Interviewer: Which surface does this nanobody cover? The target is an S1 motif domain-containing protein from Acidimicrobiales.

Target sequence: MVEGTVVRVDKDEVLLDIGYKSEGVIPPRELPIRNGVDPSEIFAVGEKIEAVVLQREDKEGRLVLSKKRAQYERAWGGNRGDQRG

Starting nanobody: QVQLVESGGGSVQAGGSLRLSCAASGQTFDIIAMGWFRQAPGKEREGVAALVVGTRRTYYADSVKGRFTVSLDNAKNTVYLQMNSLKPEDTALYYCAAQLDASSDWLDPSGYDYWGQGTQVTVSA

Predicted complex (target, then binder):
Amino acid sequence: MVEGTVVRVDKDEVLLDIGYKSEGVIPPRELPIRNGVDPSEIFAVGEKIEAVVLQREDKEGRLVLSKKRAQYERAWGGNRGDQRG
Amino acid sequence: QVQLVESGGGSVQAGGSLRLSCAASGQTFDIIAMGWFRQAPGKEREGVAALVVGTRRTYYADSVKGRFTVSLDNAKNTVYLQMNSLKPEDTALYYCAAQLDASSDWLDPSGYDYWGQGTQVTVSA
Repeated sequence: MVEGTVVRVDKDEVLLDIGYKSEGVIPPRELPIRNGVDPSEIFAVGEKIEAVVLQREDKEGRLVLSKKRAQYERAWGGNRGDQRG
Repeated sequence: QVQLVESGGGSVQAGGSLRLSCAASGQTFDIIAMGWFRQAPGKEREGVAALVVGTRRTYYADSVKGRFTVSLDNAKNTVYLQMNSLKPEDTALYYCAAQLDASSDWLDPSGYDYWGQGTQVTVSA
């Protein structure tokens, strides 16, 4: 789980500054949105987001992140045996 | 896993004002949007106002535009509905709701996963 600050919101992805001169990208399928929702309607530059690292490097050398996975883990973290946090 | 508690309902005469509050607890960091909904006896639940937390954009049903204002105190995890120039047709049970997965129609109740128990607003002629 990492925390980042939104630095750009595109139609297809959200870019985060995650510290240590590192960037992460959240692709559209890893945002907590349903089809047809533009990420710019939801997220703003400067907003803090927590995300899970899915992949250490993409083709551009950025971390691939998931906000959807982070929300799932926060809701269900450590409780696969029926306990809620 | 968000709990929502509404308050501020009551009885007023037409032309009056009320301010509703909705306090959120639990996974409040994950809330994308907060909405106000209402249901009058014998009618379907309908969207009244909504606010997207990250962008602070607001949306209103045509029947309340210019009279109602939704706002957010993020430090208190509380959303408000200021209701001015109230009419008898505004009489309803008012619900607060939250989206953690965004839906394209912010006033559609089917997009909201978490709901409060409601606060009654009664406007007499």

Designer: It covers loops and helical segments, with a hydrophobic patch at the target's Pro32, Ile33, Val37, Ile42 and Phe43, flanked by Arg34, Glu41, Gln71 and Arg74. All structures and binding effects here are computed, not measured. Numbering runs sequentially along each chain, without an antibody scheme.

Interviewer: The first trial mutates the nanobody at Gly54Arg in CDR2, and Ala102Arg and Ser103Glu in CDR3. What happens?

Designer: Gly54 grazes the target's Ile42, Ala44 and Glu47, and Ser103 rests against Arg34. Ala102 nestles among Ile33, Val37 and Ile42, hydrogen-bonding backbone to backbone with Pro32 and Arg34. Predicted affinity is much lower, with no reliable binding pose. Arginine may be too large and charged for that hydrophobic niche, though any of the mutations could be responsible.

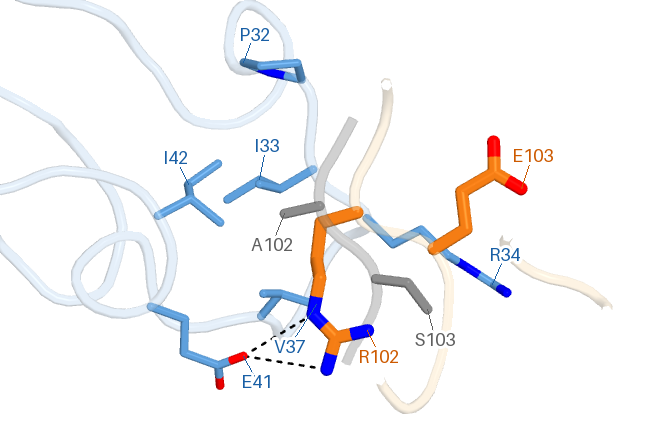
Ala102Arg and Ser103Glu near the target's Pro32, Ile33, Arg34, Val37 and Ile42, with old side chains gray, new ones orange and target residues blue. Throughout, dashed lines are the polar contacts of just the one model drawn; the discussion ignores those that don't recur across predictions.

Interviewer: What about Asp101Glu in CDR3?

Designer: Asp101 touches the target's Pro32, and its backbone hydrogen-bonds to Arg34. Predicted affinity is about the same. Glutamate contacts Pro32, Ile33 and Arg34 and forms a salt bridge with Arg34, perhaps just replacing the lost hydrogen bond. The starting design remains the running best.

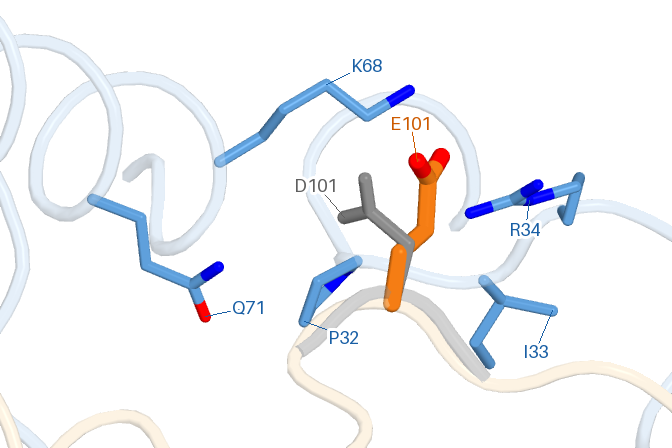
Asp101Glu with the target's Pro32, Ile33, Arg34, Lys68 and Gln71.

Interviewer: And Ser104Thr, in the same loop?

Designer: Ser104 only brushes the target's Gly36 and Val37. Predicted affinity hardly moves. Threonine meets Val37 and Glu41, and the binder's Asp101 gains a hydrogen bond to Ile33's backbone, but its Thr55 loses Glu41 and Phe43. These changes may cancel.

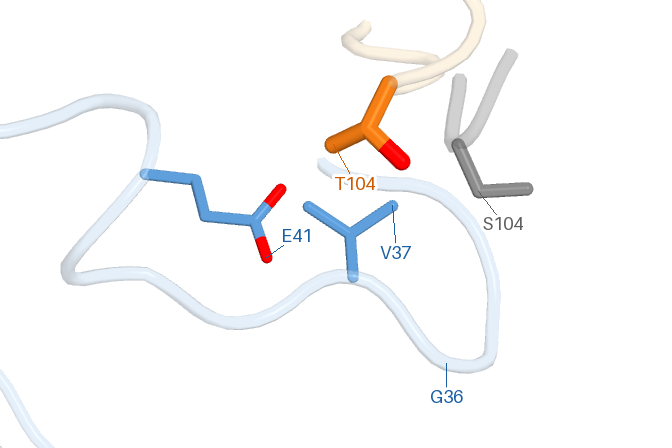
Ser104Thr with the target's Gly36, Val37 and Glu41.

Interviewer: How do Val52Ile and Arg56Gly in CDR2 fare with Gly111Asp in CDR3?

Designer: Val52 lies against the target's Ile42, Arg56 has no lasting partner, and Gly111 skims Arg34. Together they leave predicted affinity essentially unchanged. Isoleucine keeps the Ile42 contact, glycine stays unengaged, and Asp111's backbone hydrogen-bonds to Arg34, so the hydrophobic contact seems simply preserved.

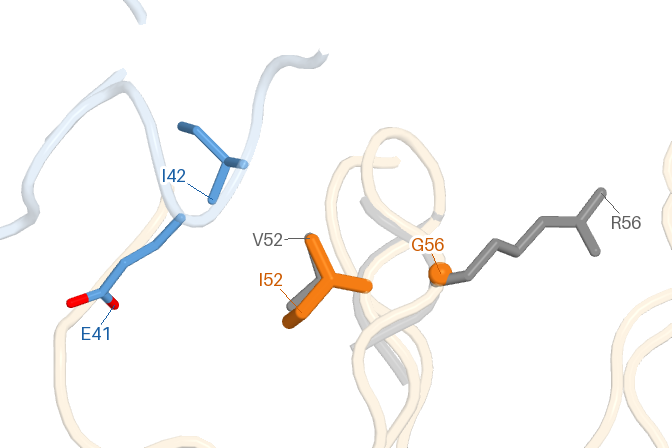
Val52Ile and Arg56Gly with the target's Glu41 and Ile42.

Interviewer: Suppose Gln27Ile and Asp30Asn in CDR1 join Ala102Leu.

Designer: Gln27 touches the target's Ala75, Asp30 contacts Gln71 and forms a salt bridge with Arg74, and Ala102 occupies its niche by Ile33 and Ile42. Predicted affinity falls sharply, and no dependable pose emerges. Asparagine lacks the charge for that bridge. Leucine is hydrophobic but, like arginine earlier, may be too bulky at 102.

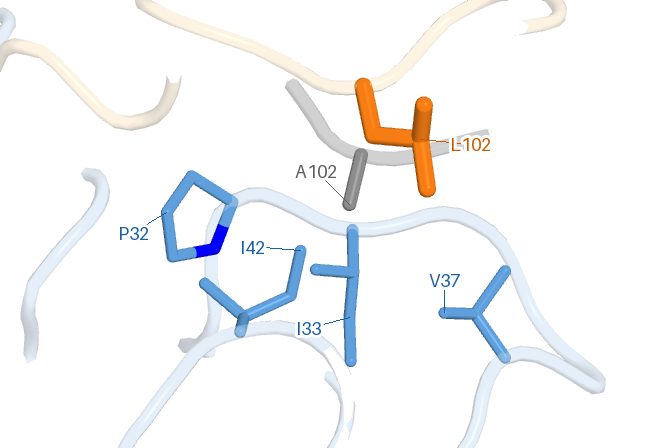
Ala102Leu with the target's Pro32, Ile33, Val37 and Ile42.

Interviewer: What does Leu100Tyr do in CDR3?

Designer: Leu100 hydrogen-bonds to the target's Gln71 through its backbone. Predicted affinity stays level. Tyrosine loses that bond and makes only glancing contact with Pro32 and Gln71, suggesting the bond is dispensable.

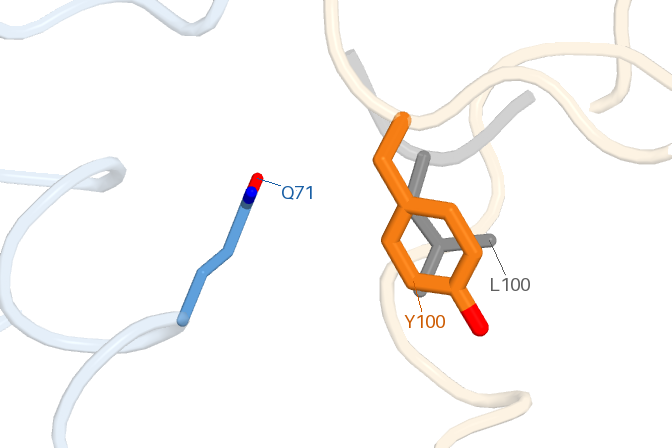
Leu100Tyr with the target's Gln71.

Interviewer: And Ile32Trp in CDR1, Arg57Tyr in CDR2 and Leu100His together?

Designer: The binder's Ile32 sits against the target's Pro32 and Ile42, Arg57 grazes Ser40 and Glu41, and Leu100 bonds to Gln71. Predicted affinity is far lower, and the complex has no trustworthy arrangement. Since position 100 accepts tyrosine, tryptophan crowding the hydrophobic patch is a plausible but unproven cause.

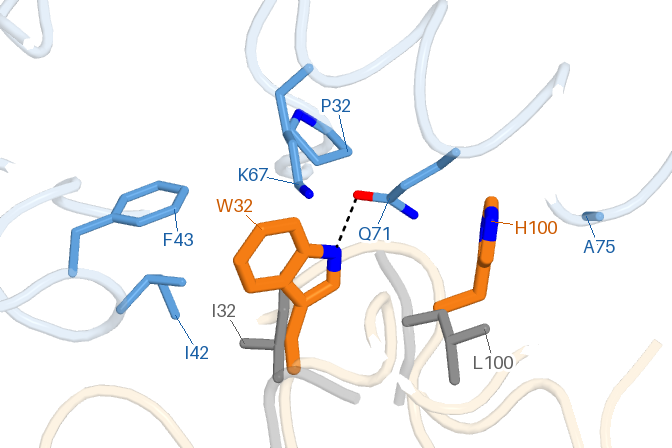
Ile32Trp and Leu100His with the target's Pro32, Ile42, Phe43, Lys67, Gln71 and Ala75.

Interviewer: What comes of Ser103Asp?

Designer: Ser103 leans on the target's Arg34. There is no real change in predicted affinity. Aspartate forms a salt bridge with Arg34 and a hydrogen bond to Asn35, but such polar pairs may barely repay the cost of shedding water.

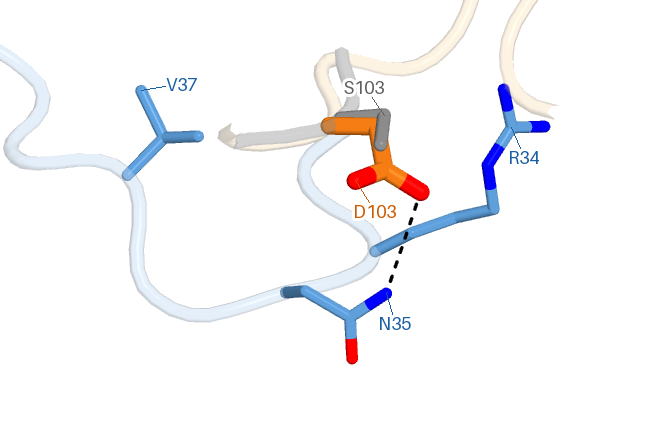
Ser103Asp with the target's Arg34, Asn35 and Val37.

Interviewer: And Asp113Ser, near the end of CDR3?

Designer: Asp113 is only just within reach of the target's Arg34. Predicted affinity is much the same. Serine has no persistent contact, while the binder's Asp101 gains bonds to Arg34 and Ile33's backbone, and its Phe29 leaves Glu50. Position 113 looks peripheral.

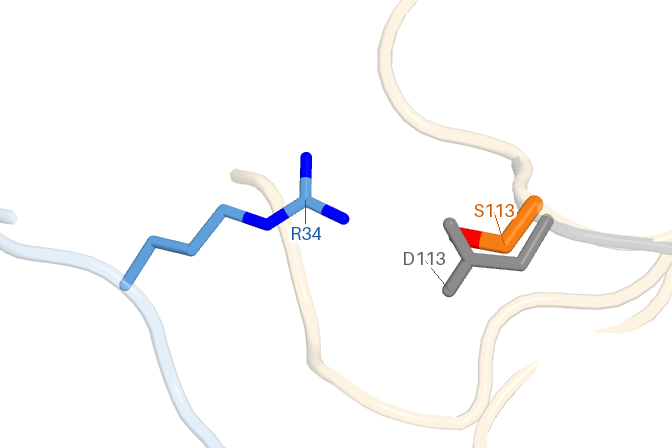
Asp113Ser with the target's Arg34.

Interviewer: How about Gly111Glu?

Designer: Gly111 skims the target's Arg34. Predicted affinity holds steady. Glutamate adds a salt bridge and a backbone hydrogen bond to Arg34, and the binder's Asp101 bonds to Ile33's backbone. Again, extra pairing with this arginine seems to buy little.

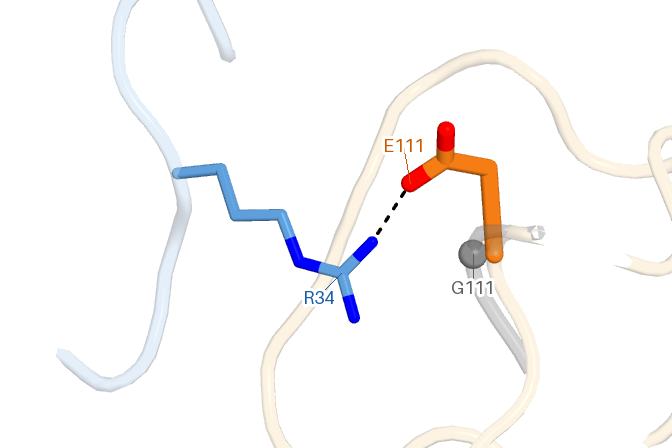
Gly111Glu with the target's Arg34.

Interviewer: What follows from Phe29Leu in CDR1?

Designer: Phe29 rests on the target's Glu50. Predicted affinity is comparable. Leucine finds no regular partner, and the binder's Asp101 trades its Pro32 contact for bonds to Ile33 and Arg34. The aromatic ring appears unnecessary.

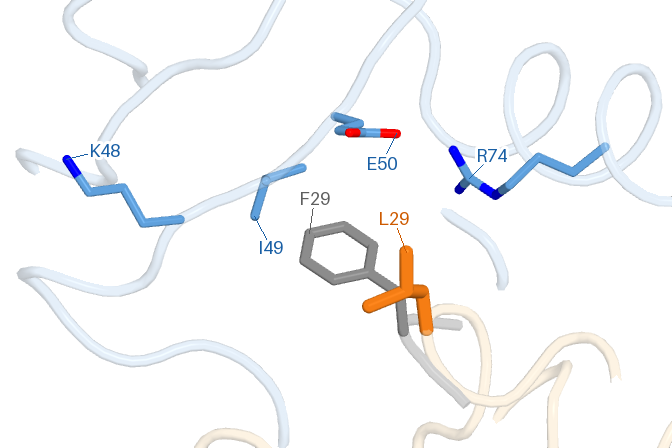
Phe29Leu with the target's Lys48, Ile49, Glu50 and Arg74.

Interviewer: Take Asp30Asn, Thr55Ser in CDR2, and Ser104Tyr.

Designer: Asp30 pairs with the target's Arg74, and Ser104 brushes Gly36 and Val37. Thr55 hydrogen-bonds to Glu41's backbone and fits against Glu41, Ile42 and Phe43. Predicted affinity drops steeply, leaving no credible pose. Asp30Asn recurs in a large loss, but the missing methyl at 55 or added bulk at 104 could also explain it.

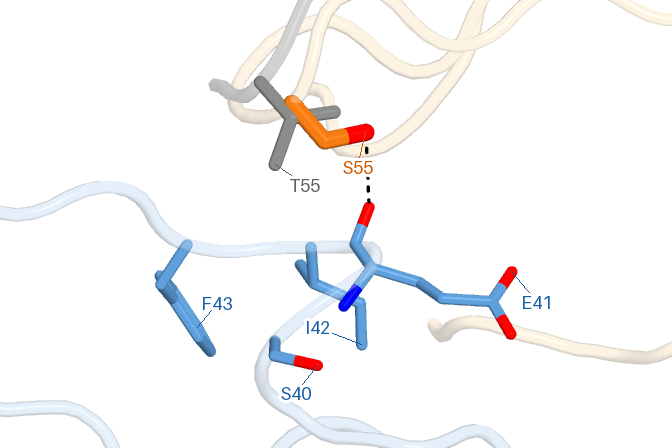
Thr55Ser with the target's Ser40, Glu41, Ile42 and Phe43.

Interviewer: What if Thr55Ser comes with Ser104Asn and Gly111Gln?

Designer: Thr55 holds the target's Glu41 to Phe43 stretch, while Ser104 lies lightly by Val37 and Gly111 by Arg34. Predicted affinity is lower. Ser55 retains the Glu41 hydrogen bond and bonds to Ile42's backbone, but no longer nestles against Glu41 or Phe43. Asn104 bonds to Gly36's backbone and Gln111 to Arg34. Meanwhile the binder's Ile32 and Asp101 lose Pro32, and its Asp30 sits less closely on Arg74. New hydrogen bonds apparently fail to offset looser packing.

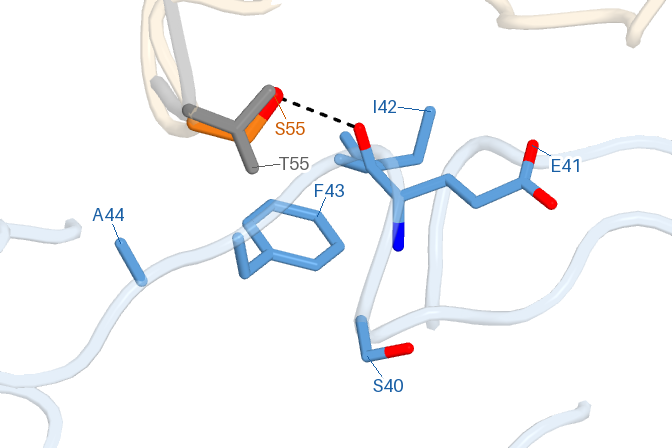
Thr55Ser with the target's Ser40, Glu41, Ile42, Phe43 and Ala44.

Interviewer: And Gly54Gln, Thr55Asn and Ser104Ala?

Designer: Gly54 lies near the target's Ile42, Ala44 and Glu47, Thr55 grips Glu41 to Phe43, and Ser104 grazes Val37. The result is much lower predicted affinity, without a convincing pose. Position 54 may lack room for a side chain, or need glycine's backbone flexibility, and asparagine lacks threonine's methyl.

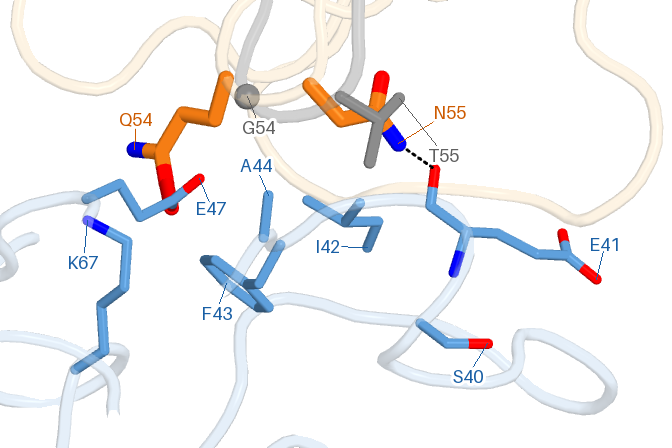
Thr55Asn and Gly54Gln with the target's Ser40 to Ala44, Glu47 and Lys67.

Interviewer: What happens with Trp106Leu in CDR3?

Designer: Trp106 presses on the target's Ile42. Predicted affinity is higher, and this becomes the running best. Leucine itself has no sustained target contact. Instead, the binder's Ile32 shifts from Ile42 to Phe43, Arg57 settles against Glu41, and Asp101 forms a salt bridge with Arg34. Removing the large ring may let the other residues seat better.

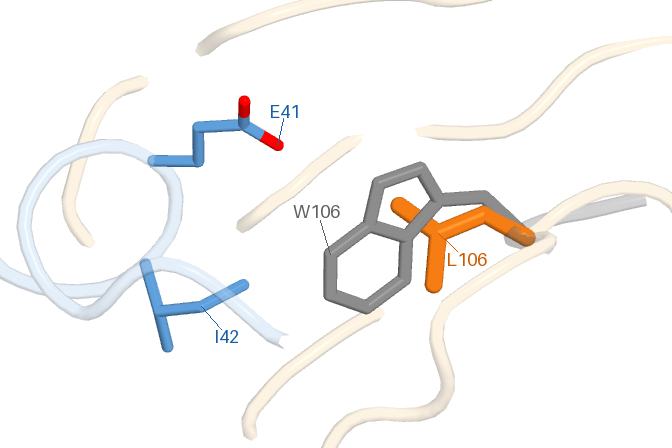
Trp106Leu with the target's Glu41 and Ile42.

Interviewer: With Leu106 carried forward, what does Asp101Glu do?

Designer: Asp101 now touches the target's Pro32 and holds Arg34 by a salt bridge and a backbone hydrogen bond. Predicted affinity is about unchanged. Glutamate keeps the bridge, reaches Ile33 and loses the hydrogen bond, seemingly an even trade. The running best keeps aspartate.

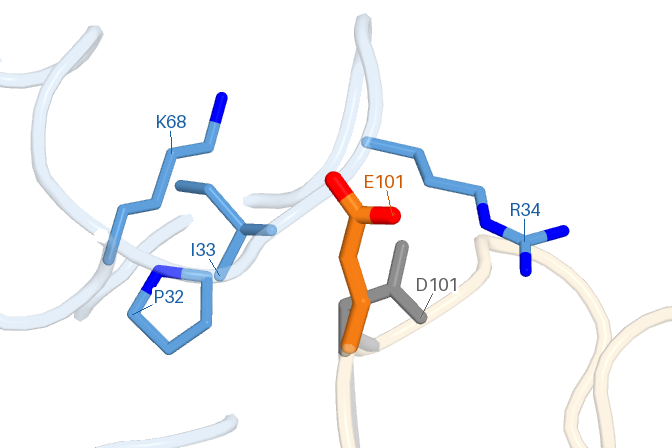
Asp101Glu with the target's Pro32, Ile33, Arg34 and Lys68.

Interviewer: How about Gly54Asp, Thr55Trp and Asp101Tyr?

Designer: Gly54 is near the target's Glu47, Thr55 fits along Glu41 to Phe43, and Asp101 pairs with Arg34. Predicted affinity is far lower, with no dependable placement. Aspartate could repel Glu47, tryptophan could crowd the site, and tyrosine cannot make the salt bridge. Their shares can't be separated.

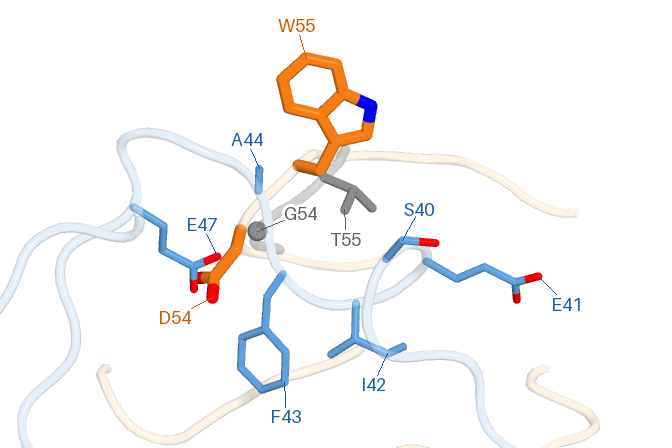
Thr55Trp and Gly54Asp, laid onto the earlier design's pose, with the target's Ser40 to Ala44 and Glu47.

Interviewer: And Phe29Ser, Asp101Glu and Ser103Thr?

Designer: In the running best, Phe29 rests on the target's Arg74, while Asp101 and Ser103 engage Arg34. Predicted affinity rises, making this the new running best. Glu101 contacts Pro32 and Ile33 and forms salt bridges with both Arg34 and Lys68. Thr103 stays against Arg34, Ser29 only grazes Lys67 and Arg74, and the binder's Gly111 loses a backbone bond to Arg34. Reaching Lys68 may help, but Asp101Glu alone is neutral, so no single mutation earns the credit.

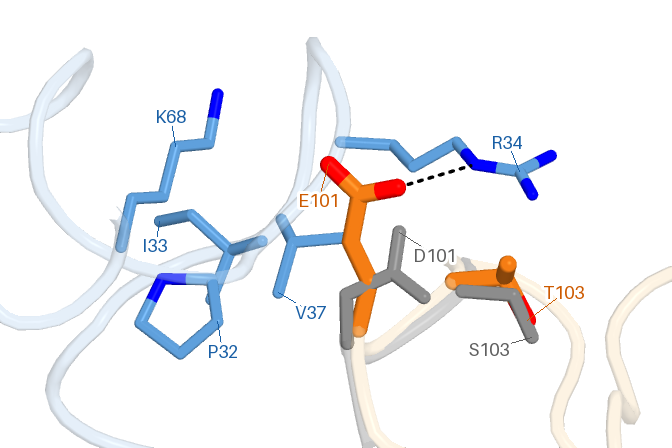
Asp101Glu and Ser103Thr with the target's Pro32, Ile33, Arg34, Val37 and Lys68.

Interviewer: Which design is best overall?

Designer: The one carrying Phe29Ser, Asp101Glu, Ser103Thr and Trp106Leu. Its predicted affinity is much higher than the starting design's, though the modelled interface is only moderately certain.

Its sequence is: QVQLVESGGGSVQAGGSLRLSCAASGQTSDIIAMGWFRQAPGKEREGVAALVVGTRRTYYADSVKGRFTVSLDNAKNTVYLQMNSLKPEDTALYYCAAQLEATSDLLDPSGYDYWGQGTQVTVSA

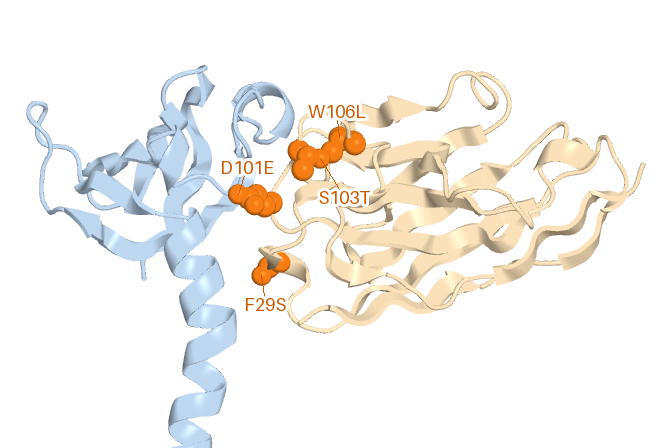
The final complex, with the target pale blue, the binder pale orange and side chains that differ from the start as orange spheres.

Interviewer: So what does this target want from a binder?

Designer: The predictions favor compact side chains over its hydrophobic patch. On the binder, that means alanine at 102, with its backbone bonded to the target's Pro32 and Arg34, aliphatic residues at 32 and 52, glycine at 54, and threonine at 55 against Glu41, Ile42 and Phe43. They also favor acids at 30, facing Arg74, and at 101, facing Arg34 and Lys68, and leucine over tryptophan at 106. Extra acids around Arg34 bring no predicted gain. Designs that enlarge 32, 54 or 102, replace Thr55, or neutralize 30 or 101 all have lower predicted affinity, so those changes are best avoided, although each is seen only alongside other mutations.